# Designing a nanobody against Bacillaceae SecA

The target is a sequence assigned to the preprotein translocase subunit SecA from Bacillaceae, possibly a single domain of it: MYLVHFFENKIELLNQLLGSVPAVGEMITVKGRKGKVTDVNQIDDKHVHVQITVEKVVVKNKLTAADLAKKKKR

The starting binder is a nanobody (VHH) of 118 residues: EVQLVESGGGLVQPGGSLRLSCTASGMDITNDVAGWYRQAPGNQRELAATISNLGLTLYADSVKGRFTISRDKNTVYLQMNSLKPEDTAVYYCHLLRIYSPYDYNHYWGQGTQVTVSS

Computed backbone of the complex, before any changes:
Amino acid sequence: MYLVHFFENKIELLNQLLGSVPAVGEMITVKGRKGKVTDVNQIDDKHVHVQITVEKVVVKNKLTAADLAKKKKR
Amino acid sequence: EVQLVESGGGLVQPGGSLRLSCTASGMDITNDVAGWYRQAPGNQRELAATISNLGLTLYADSVKGRFTISRDKNTVYLQMNSLKPEDTAVYYCHLLRIYSPYDYNHYWGQGTQVTVSS
């Protein structure tokens, strides 16, 4: 069992207990958003720091021509 | 400049209890990971318990169910129940201050002796 700290760059997003160390390239869900593990730094036998890249949040407040076409479907 | 002061160690009978305390003098440690490590003679220092800045706890299998880590603003506690001779060790307060995945500092107390013997 490991205490795993998840970061995006220098920002800790959360920590949690995991039965295994995440692998580089693994897709995980962090606070309801998908993220890809980009680096793993195990600093001792119980503490692990994991860098992830979280999928961008697409903000629909600024409409484009493509967005207007999609909006008619809704 | 984190200074860690430990207390609560001593001699106790098997089956007894002790409560260790570690105070971070005048410093806010609420965002740090805290823990207790122990080292028996001839052994490597090992993690006994840790508590994250979010309150998640992790215990060594050998102490799970008997030890409880907790914290308040500047103090970290270890309640040790049902103590066994194999729990005899120097117990070190530990703080992990994290700035980034690659930039972190470990801080250690001086250690407090716990001896479990009849």
């Amino acid at each position: 069992m490991y205490l795993v700290h998840f970061f995006e760059n220098k920002i800790e997003l959360l920590n949690q207990l995991l039965g295994s160390v995440p692998a580089v390239g693994e897709m995980i869900t962090v606070k309801g958003r998908k993220g890809k593990v980009t680096d793993v730094n195990q600093i001792d036998d119980k503490h692990v720091h994991v860098q992830i890249t979280v999928e961008k949040v697409v903000v629909k407040n600024k409409l484009t021509a493509a967005d207007l076409a999609k909006k008619k479907k809704r | 400049e984190v200074q860690l002061v430990e207390s609560g160690g001593g001699l106790v009978q098997p089956g007894g209890s002790l409560r260790l305390s570690c105070t971070a003098s005048g410093m806010d440690i609420t965002n740090d990971v805290a823990g207790w490590y122990r080292q028996a003679p001839g052994n490597q220092r090992e993690l006994a318990a840790t508590i994250s800045n979010l309150g998640l706890t992790l215990y060594a299998d050998s102490v799970k169910g008997r030890f409880t880590i907790s914290r308040d603003k500047n103090t970290v506690y270890l309640q040790m129940n049902s103590l066994k001779p194999e729990d005899t060790a120097v117990y070190y307060c530990h703080l992990l201050r994290i700035y980034s995945p690659y930039d972190y500092n470990h801080y250690w107390g001086q250690g407090t002796q716990v001896t479990v013997s009849s």

The site lies mostly on β-strands of the target. It mixes nonpolar side chains, such as L3, F7, L17 and I43, with polar and charged ones, such as N15, D39, D44 and H49, while target loops add residues including M1, K10 and K46. The starting nanobody has no well-defined position on the target.

All structures and outcomes described here come from a structural model and have not been checked by experiment. Each design is made from the best one so far, called the working design. The nanobody is numbered sequentially along its chain, and its binding loops are CDR1, CDR2 and CDR3.

## 1. L56R

In terms of binding the target, L56R is predicted to leave the binder on par with the starting design. A nonpolar leucine in CDR2 becomes a long, positively charged arginine. Neither version settles into a definite position, so there are no dependable contacts to compare, and the change is not kept.

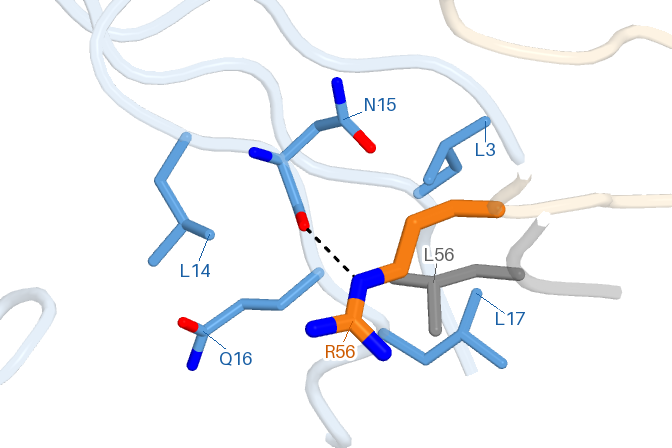
L56R is shown with the old side chain in gray, the new one in orange, and target residues L3, L14, N15, Q16 and L17 in blue. Dashes in these pictures mark polar contacts in a single prediction; the description keeps to bonds found in a majority of the models.

## 2. Y99A

Introduced into CDR3, Y99A is a neutral change for predicted binding. Alanine lacks the ring and hydroxyl of tyrosine, which suggests that they contribute little while the binder's placement is unresolved. The working design retains Y99.

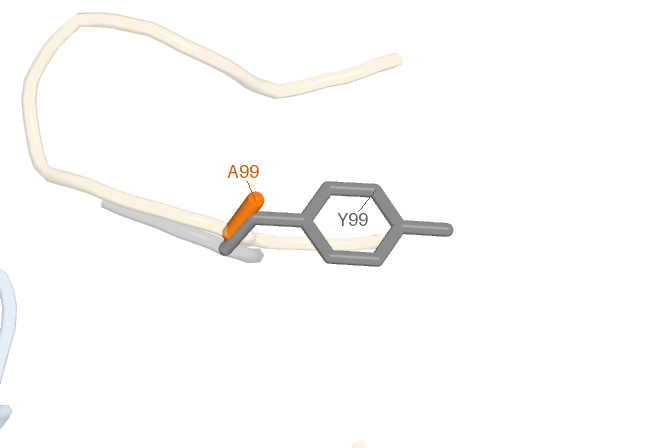
Y99A is shown in close-up, with no target residue near enough to be drawn.

## 3. T57P

T57P leaves the nanobody a weaker binder in the model. Proline removes a hydroxyl and a backbone hydrogen-bond donor from CDR2 and restricts how the chain can bend. It may distort the loop, although no reliable contacts are available to confirm this. The change is dropped.

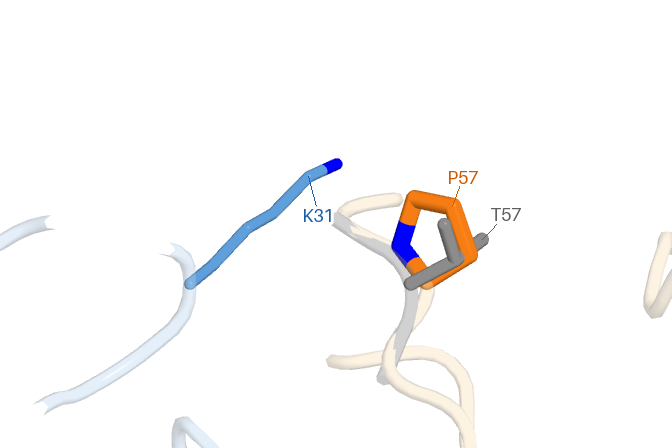
T57P is shown near target K31, with the old binder laid onto the new pose.

## 4. L54N

For binding the target, L54N is expected to make the binder about equal to the working design. The original CDR2 leucine has no definite partner, whereas the new asparagine forms a hydrogen bond to target N15. An amide also bonds readily with water, which may be why this contact brings no net gain. The binder keeps L54.

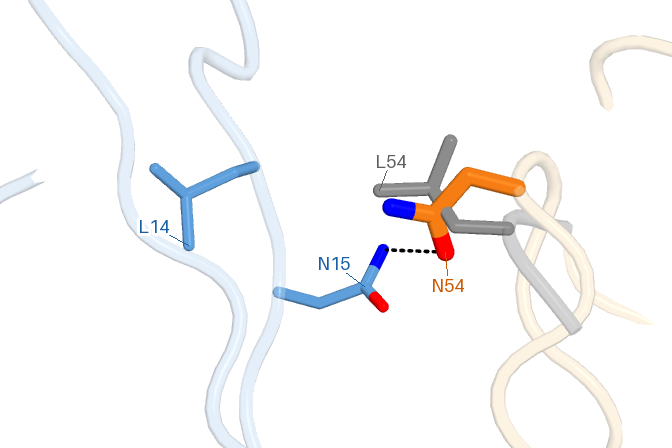
L54N is shown beside target L14 and N15.

## 5. L54E and L58F

Introduced together, L54E and L58F are a setback for predicted binding. One CDR2 leucine becomes a negatively charged glutamate and the other a bulkier, aromatic phenylalanine. Placement is uncertain before and after, so contacts do not explain the loss, and neither change can be singled out. Both are discarded.

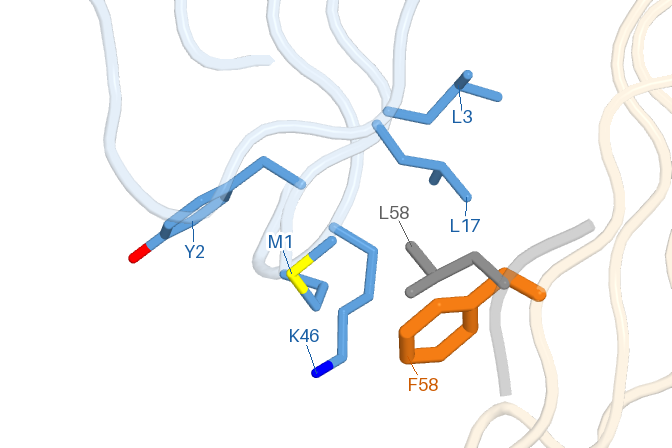
L58F is shown with target M1, Y2, L3, L17 and K46.

## 6. N53D and Y102H

N53D and Y102H leave the nanobody about as good a binder in the model. The first turns a CDR2 amide into an acid of similar shape, and the second puts a smaller, more polar ring in CDR3. The binder still finds no settled position, and neither change is carried forward.

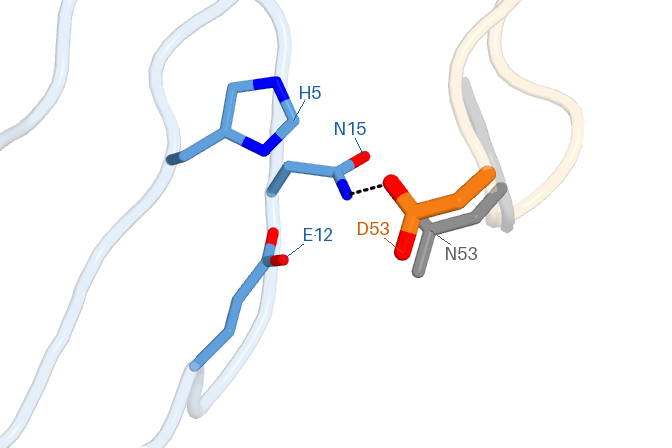
N53D is shown with target H5, E12 and N15.

## 7. S52D and I98P

In terms of binding the target, S52D and I98P are predicted to make the binder inferior to the working design. Aspartate adds a charge to CDR2, while proline replaces a branched nonpolar side chain and stiffens CDR3. Either could be costly, but without a dependable pose the cause stays open. The pair is dropped.

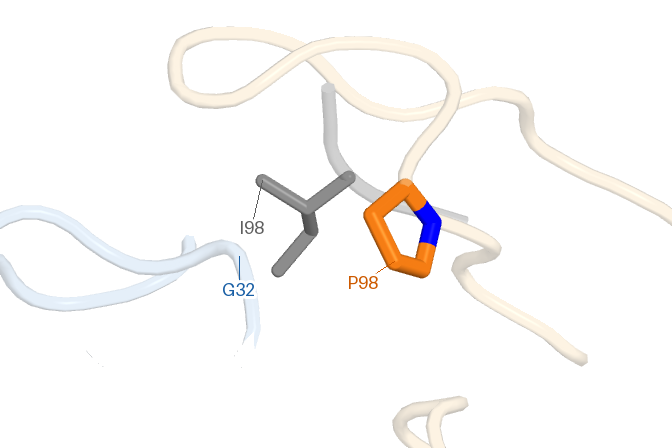
I98P is shown near target G32, with the old binder laid onto the new pose.

## 8. S52V and L58W

Made together in CDR2, S52V and L58W set computed binding back. Valine replaces a small polar side chain with a nonpolar one, and tryptophan is much larger than leucine. The extra hydrophobic surface does not give the binder a defined position, and the contacts offer no explanation. The working design retains S52 and L58.

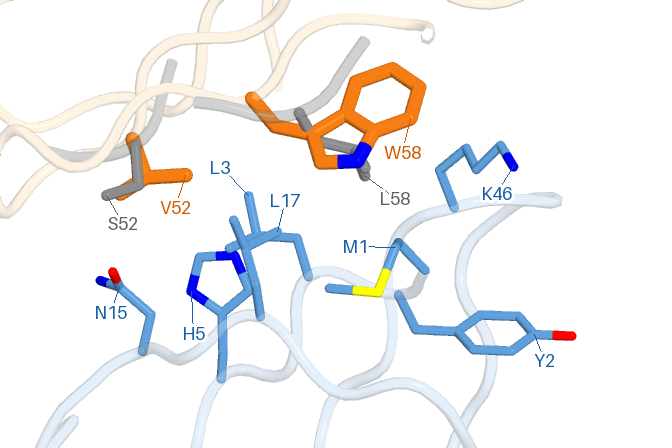
L58W and S52V are shown with target M1, Y2, L3, H5, N15, L17 and K46.

## 9. L96Y

L96Y yields a binder of roughly the same predicted strength. This CDR3 position gains an aromatic ring and a hydroxyl, yet the nanobody's placement remains unclear. The larger side chain seems to be tolerated without helping, so the binder keeps L96.

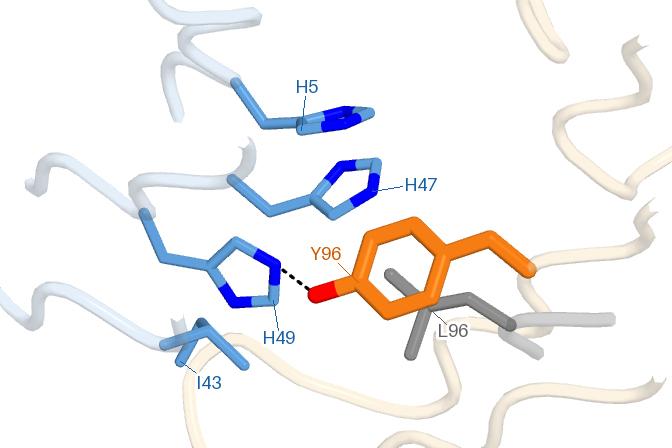
L96Y is shown with target H5, I43, H47 and H49.

## 10. T50W and S52N

Against this target, T50W and S52N are expected to make the binder inferior to the working design. Both enlarge small, hydroxyl-bearing residues in CDR2. Crowding is a possible cause, but neither design is placed firmly enough to show it. The starting sequence remains the working design.

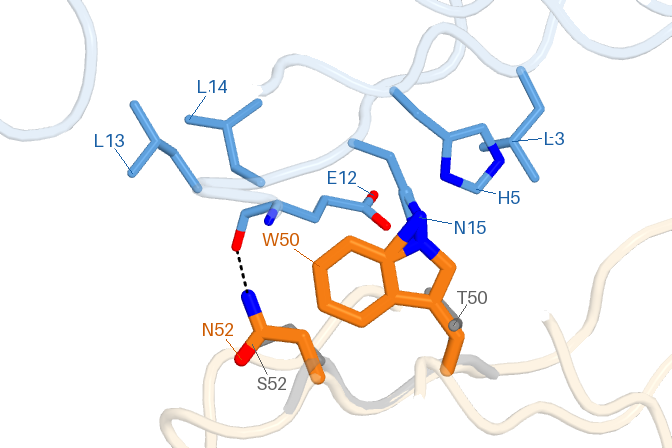
T50W and S52N are shown with target L3, H5, E12, L13, L14 and N15, with the old binder laid onto the new pose.

## 11. P101Y and H106Y

Introduced into CDR3, P101Y and H106Y are a large improvement for predicted binding. Where the proline and histidine had no definite partners, both tyrosines now engage the target. Binder Y101 lies against target F7, D39, N41, H49, V50 and Q51. It hydrogen-bonds to the target backbone at D39, V40, N41 and H49 and to the D39 side chain, while its own backbone bonds to target H49.

Binder Y106 forms hydrogen bonds to target D44 and the backbone of target I43. Tyrosine plausibly suits these strands because it pairs a broad ring for packing with a hydroxyl for polar partners. Since the changes arrive together, the gain belongs to the pair, and both enter the working design.

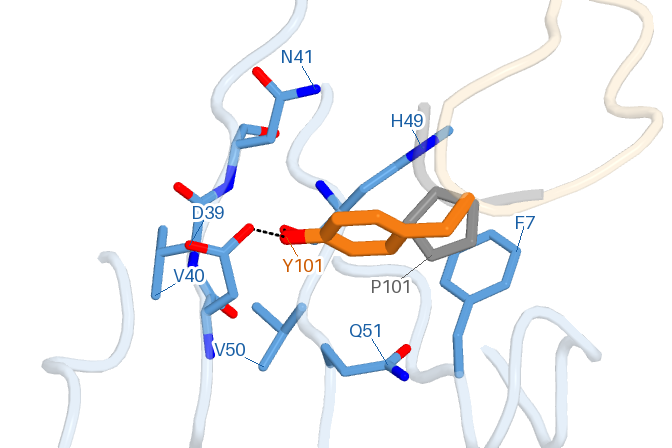
P101Y is shown with target F7, D39, V40, N41, H49, V50 and Q51.

## 12. L96T

L96T leaves the nanobody a far weaker binder in the model. In the working design, this CDR3 leucine rests against target I43 and H47, but with threonine the binder loses its defined position. The shorter, more polar side chain probably cannot cover that patch. This fits the earlier tolerance of a large tyrosine, although that was in a poorly placed binder. Leucine stays.

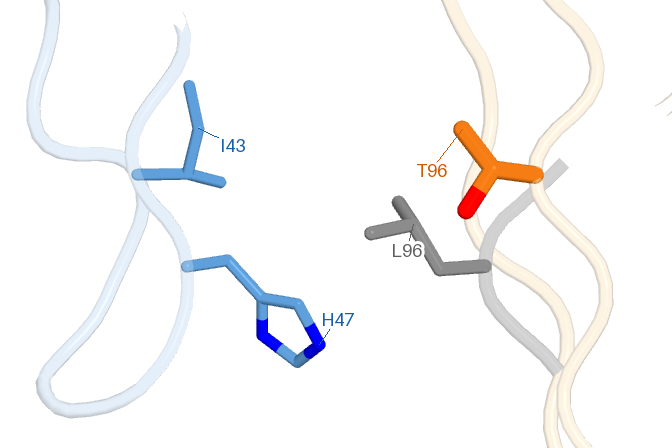
L96T is shown beside target I43 and H47.

## 13. S100G

In terms of binding the target, S100G is predicted to make the binder superior to the working design. Serine and glycine both only graze target F7, K10 and H49, so contacts do not account for the gain. Glycine allows backbone angles that other residues disfavor and may help CDR3 seat the neighboring Y101. The change is carried forward.

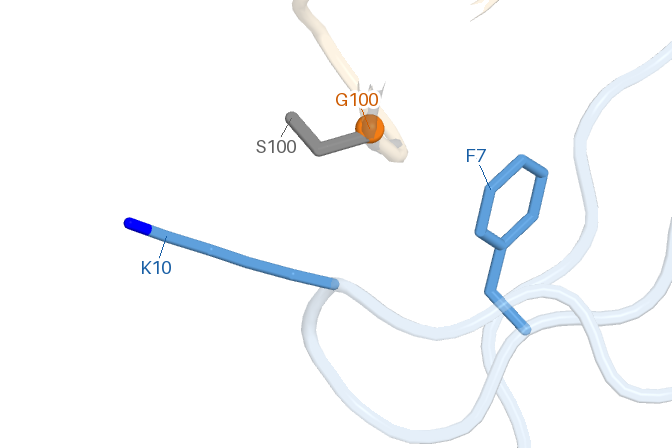
S100G is shown with target F7 and K10.

## 14. L58T

Introduced into CDR2, L58T is a setback for modelled binding. Leucine contacts target M1, Y2 and K46, whereas threonine meets only target L17. Packing is also lost between binder L47 and target K46, binder S52 and target L3, and binder L54 and target N15. The leucine therefore appears to help hold this whole side of the interface in place, and it is retained.

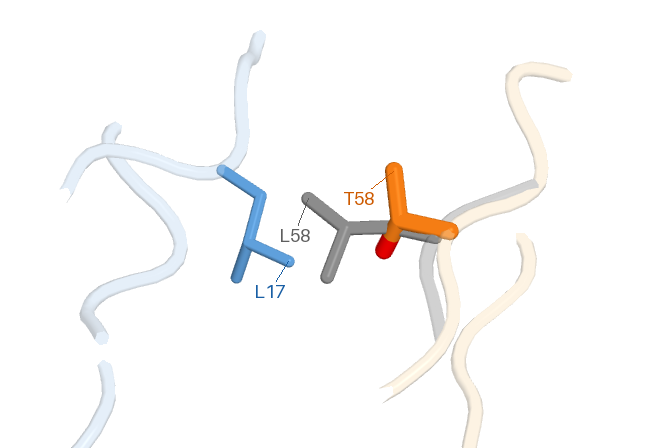
L58T is shown beside target L17, with the old binder laid onto the new pose.

## 15. L56V and Y99R

L56V and Y99R leave the nanobody a stronger binder in the model. In CDR2, valine preserves the leucine's contacts with target Q16 and L17 and adds target L3. In CDR3, arginine only brushes target K10, as tyrosine did. A compact valine may fit the nonpolar patch more closely, but neither change is tested alone, so the credit cannot be divided. Both join the working design.

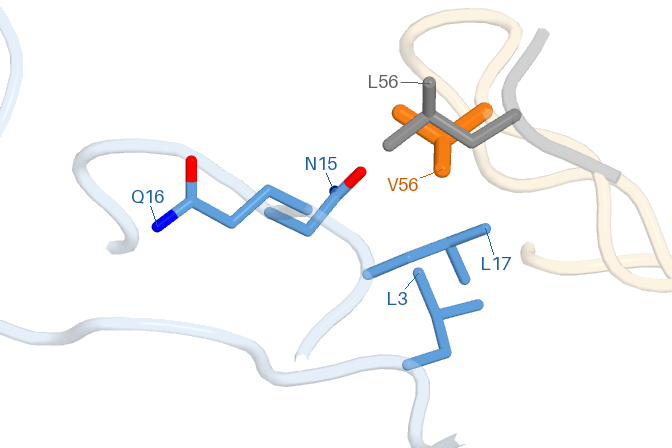
L56V is shown with target L3, N15, Q16 and L17.

## 16. Y104L

For binding the target, Y104L is expected to make the binder far inferior to the working design. The CDR3 tyrosine sits against target I43 and H49, and with leucine the binder no longer has a reliable position. Hydrophobicity alone seems insufficient here, and the flat ring or its longer reach probably matters. The binder keeps Y104.

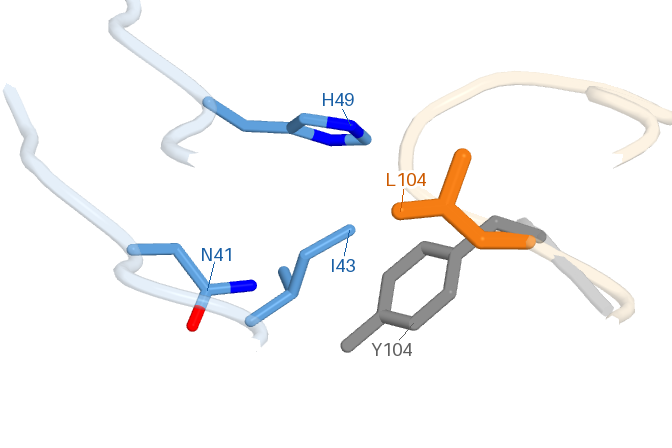
Y104L is shown with target N41, I43 and H49, with the variant laid onto the earlier design's pose.

## 17. G100S

Introduced into this binder, G100S is a step back for predicted binding. Glycine makes only glancing contact with target F7, K10 and H49, while the restored serine presses against target K10. Closer contact thus need not help. Both directions of this exchange favor glycine, consistent with a benefit from backbone freedom in CDR3, and glycine stays.

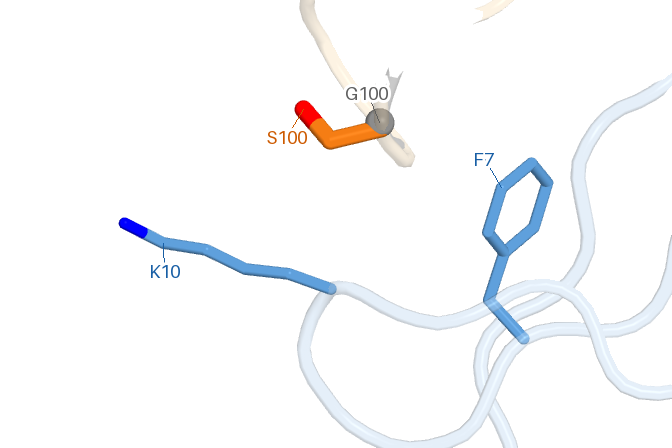
G100S is shown with target F7 and K10.

## 18. Y101T

Y101T yields a much weaker predicted binder. The CDR3 tyrosine spans target F7 and the strands bearing D39 and H49, combining packing with hydrogen bonds. With threonine, the binder's placement becomes uncertain. Threonine also has a hydroxyl, but presumably lacks the reach and surface to replace these contacts. This single change supports a central role for binder Y101, which is retained.

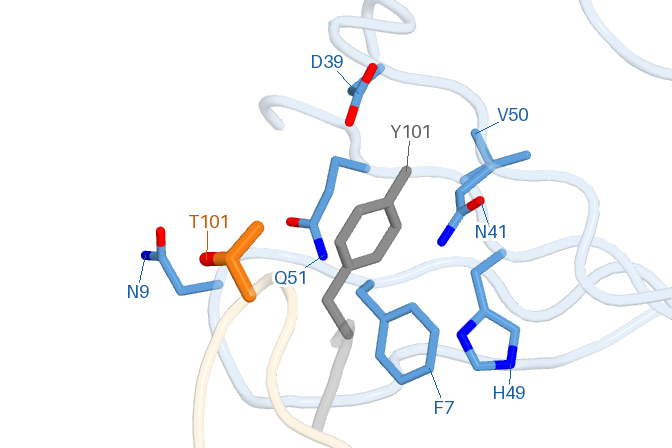
Y101T is shown with target F7, N9, D39, N41, H49, V50 and Q51.

## 19. T30S

In terms of binding the target, T30S is predicted to make the binder superior to the working design. The change removes a methyl group from CDR1. Neither residue has a persistent contact with the target, so the interface does not explain the gain, and any effect is probably indirect. The change is kept.

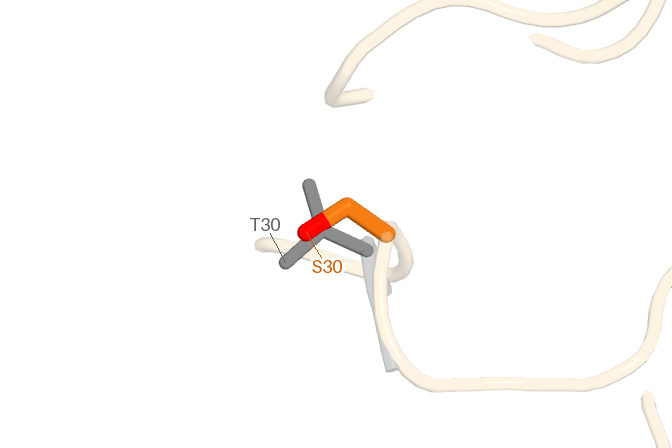
T30S is shown in close-up, with no target residue near enough to be drawn.

## The resulting nanobody

Design 19 is the best overall, carrying T30S, L56V, Y99R, S100G, P101Y and H106Y. Its predicted binding is far better than that of the starting nanobody, and its modelled interface is well defined.

Its sequence is: EVQLVESGGGLVQPGGSLRLSCTASGMDISNDVAGWYRQAPGNQRELAATISNLGVTLYADSVKGRFTISRDKNTVYLQMNSLKPEDTAVYYCHLLRIRGYYDYNYYWGQGTQVTVSS

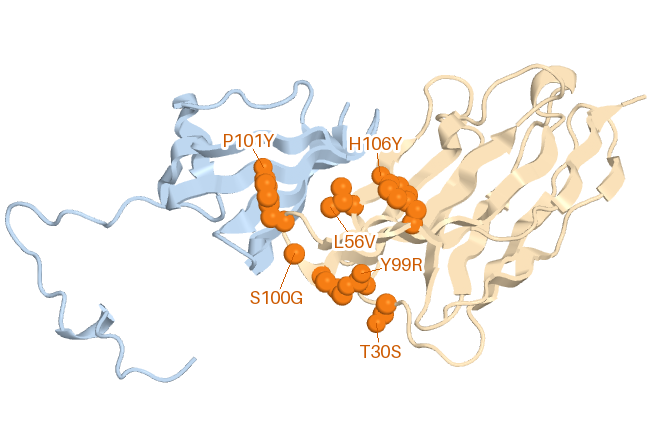
The whole complex is shown with the target in pale blue, the binder in pale orange, and side chains that differ from the start as orange spheres.

## What the target wants from a binder

The predictions favor a CDR3 that lays tyrosines across the target's strands. Binder Y101 supplies packing and hydrogen bonds around target F7, D39 and H49, while binder Y104 covers target I43 and H49, and binder L96 covers target I43 and H47. Binder I98 adds packing against target H5, F7 and H49, and binder Y102 and Y106 hydrogen-bond to target D39 and D44, respectively, though none of these is tested alone. At binder position 100, glycine is preferred to serine.

In CDR2, the predictions favor moderately sized nonpolar side chains beside small polar ones. Binder L58 lies against target M1, Y2, L17 and K46, with framework L47 also meeting that lysine. Binder L54 and V56 cover target L3 and the stretch from L14 to L17, while binder S52 and N53 hydrogen-bond to target N15. Binder S30 is favored without steady contact, and binder R99 only as tested alongside V56.

The clearest changes to avoid are threonine at binder positions 96 or 101 and leucine at 104, each of which brings a large predicted loss. Threonine at 58 and proline at 57 are also disfavored, as are the tested pairs that alter binder S52 or put an aromatic ring at position 58.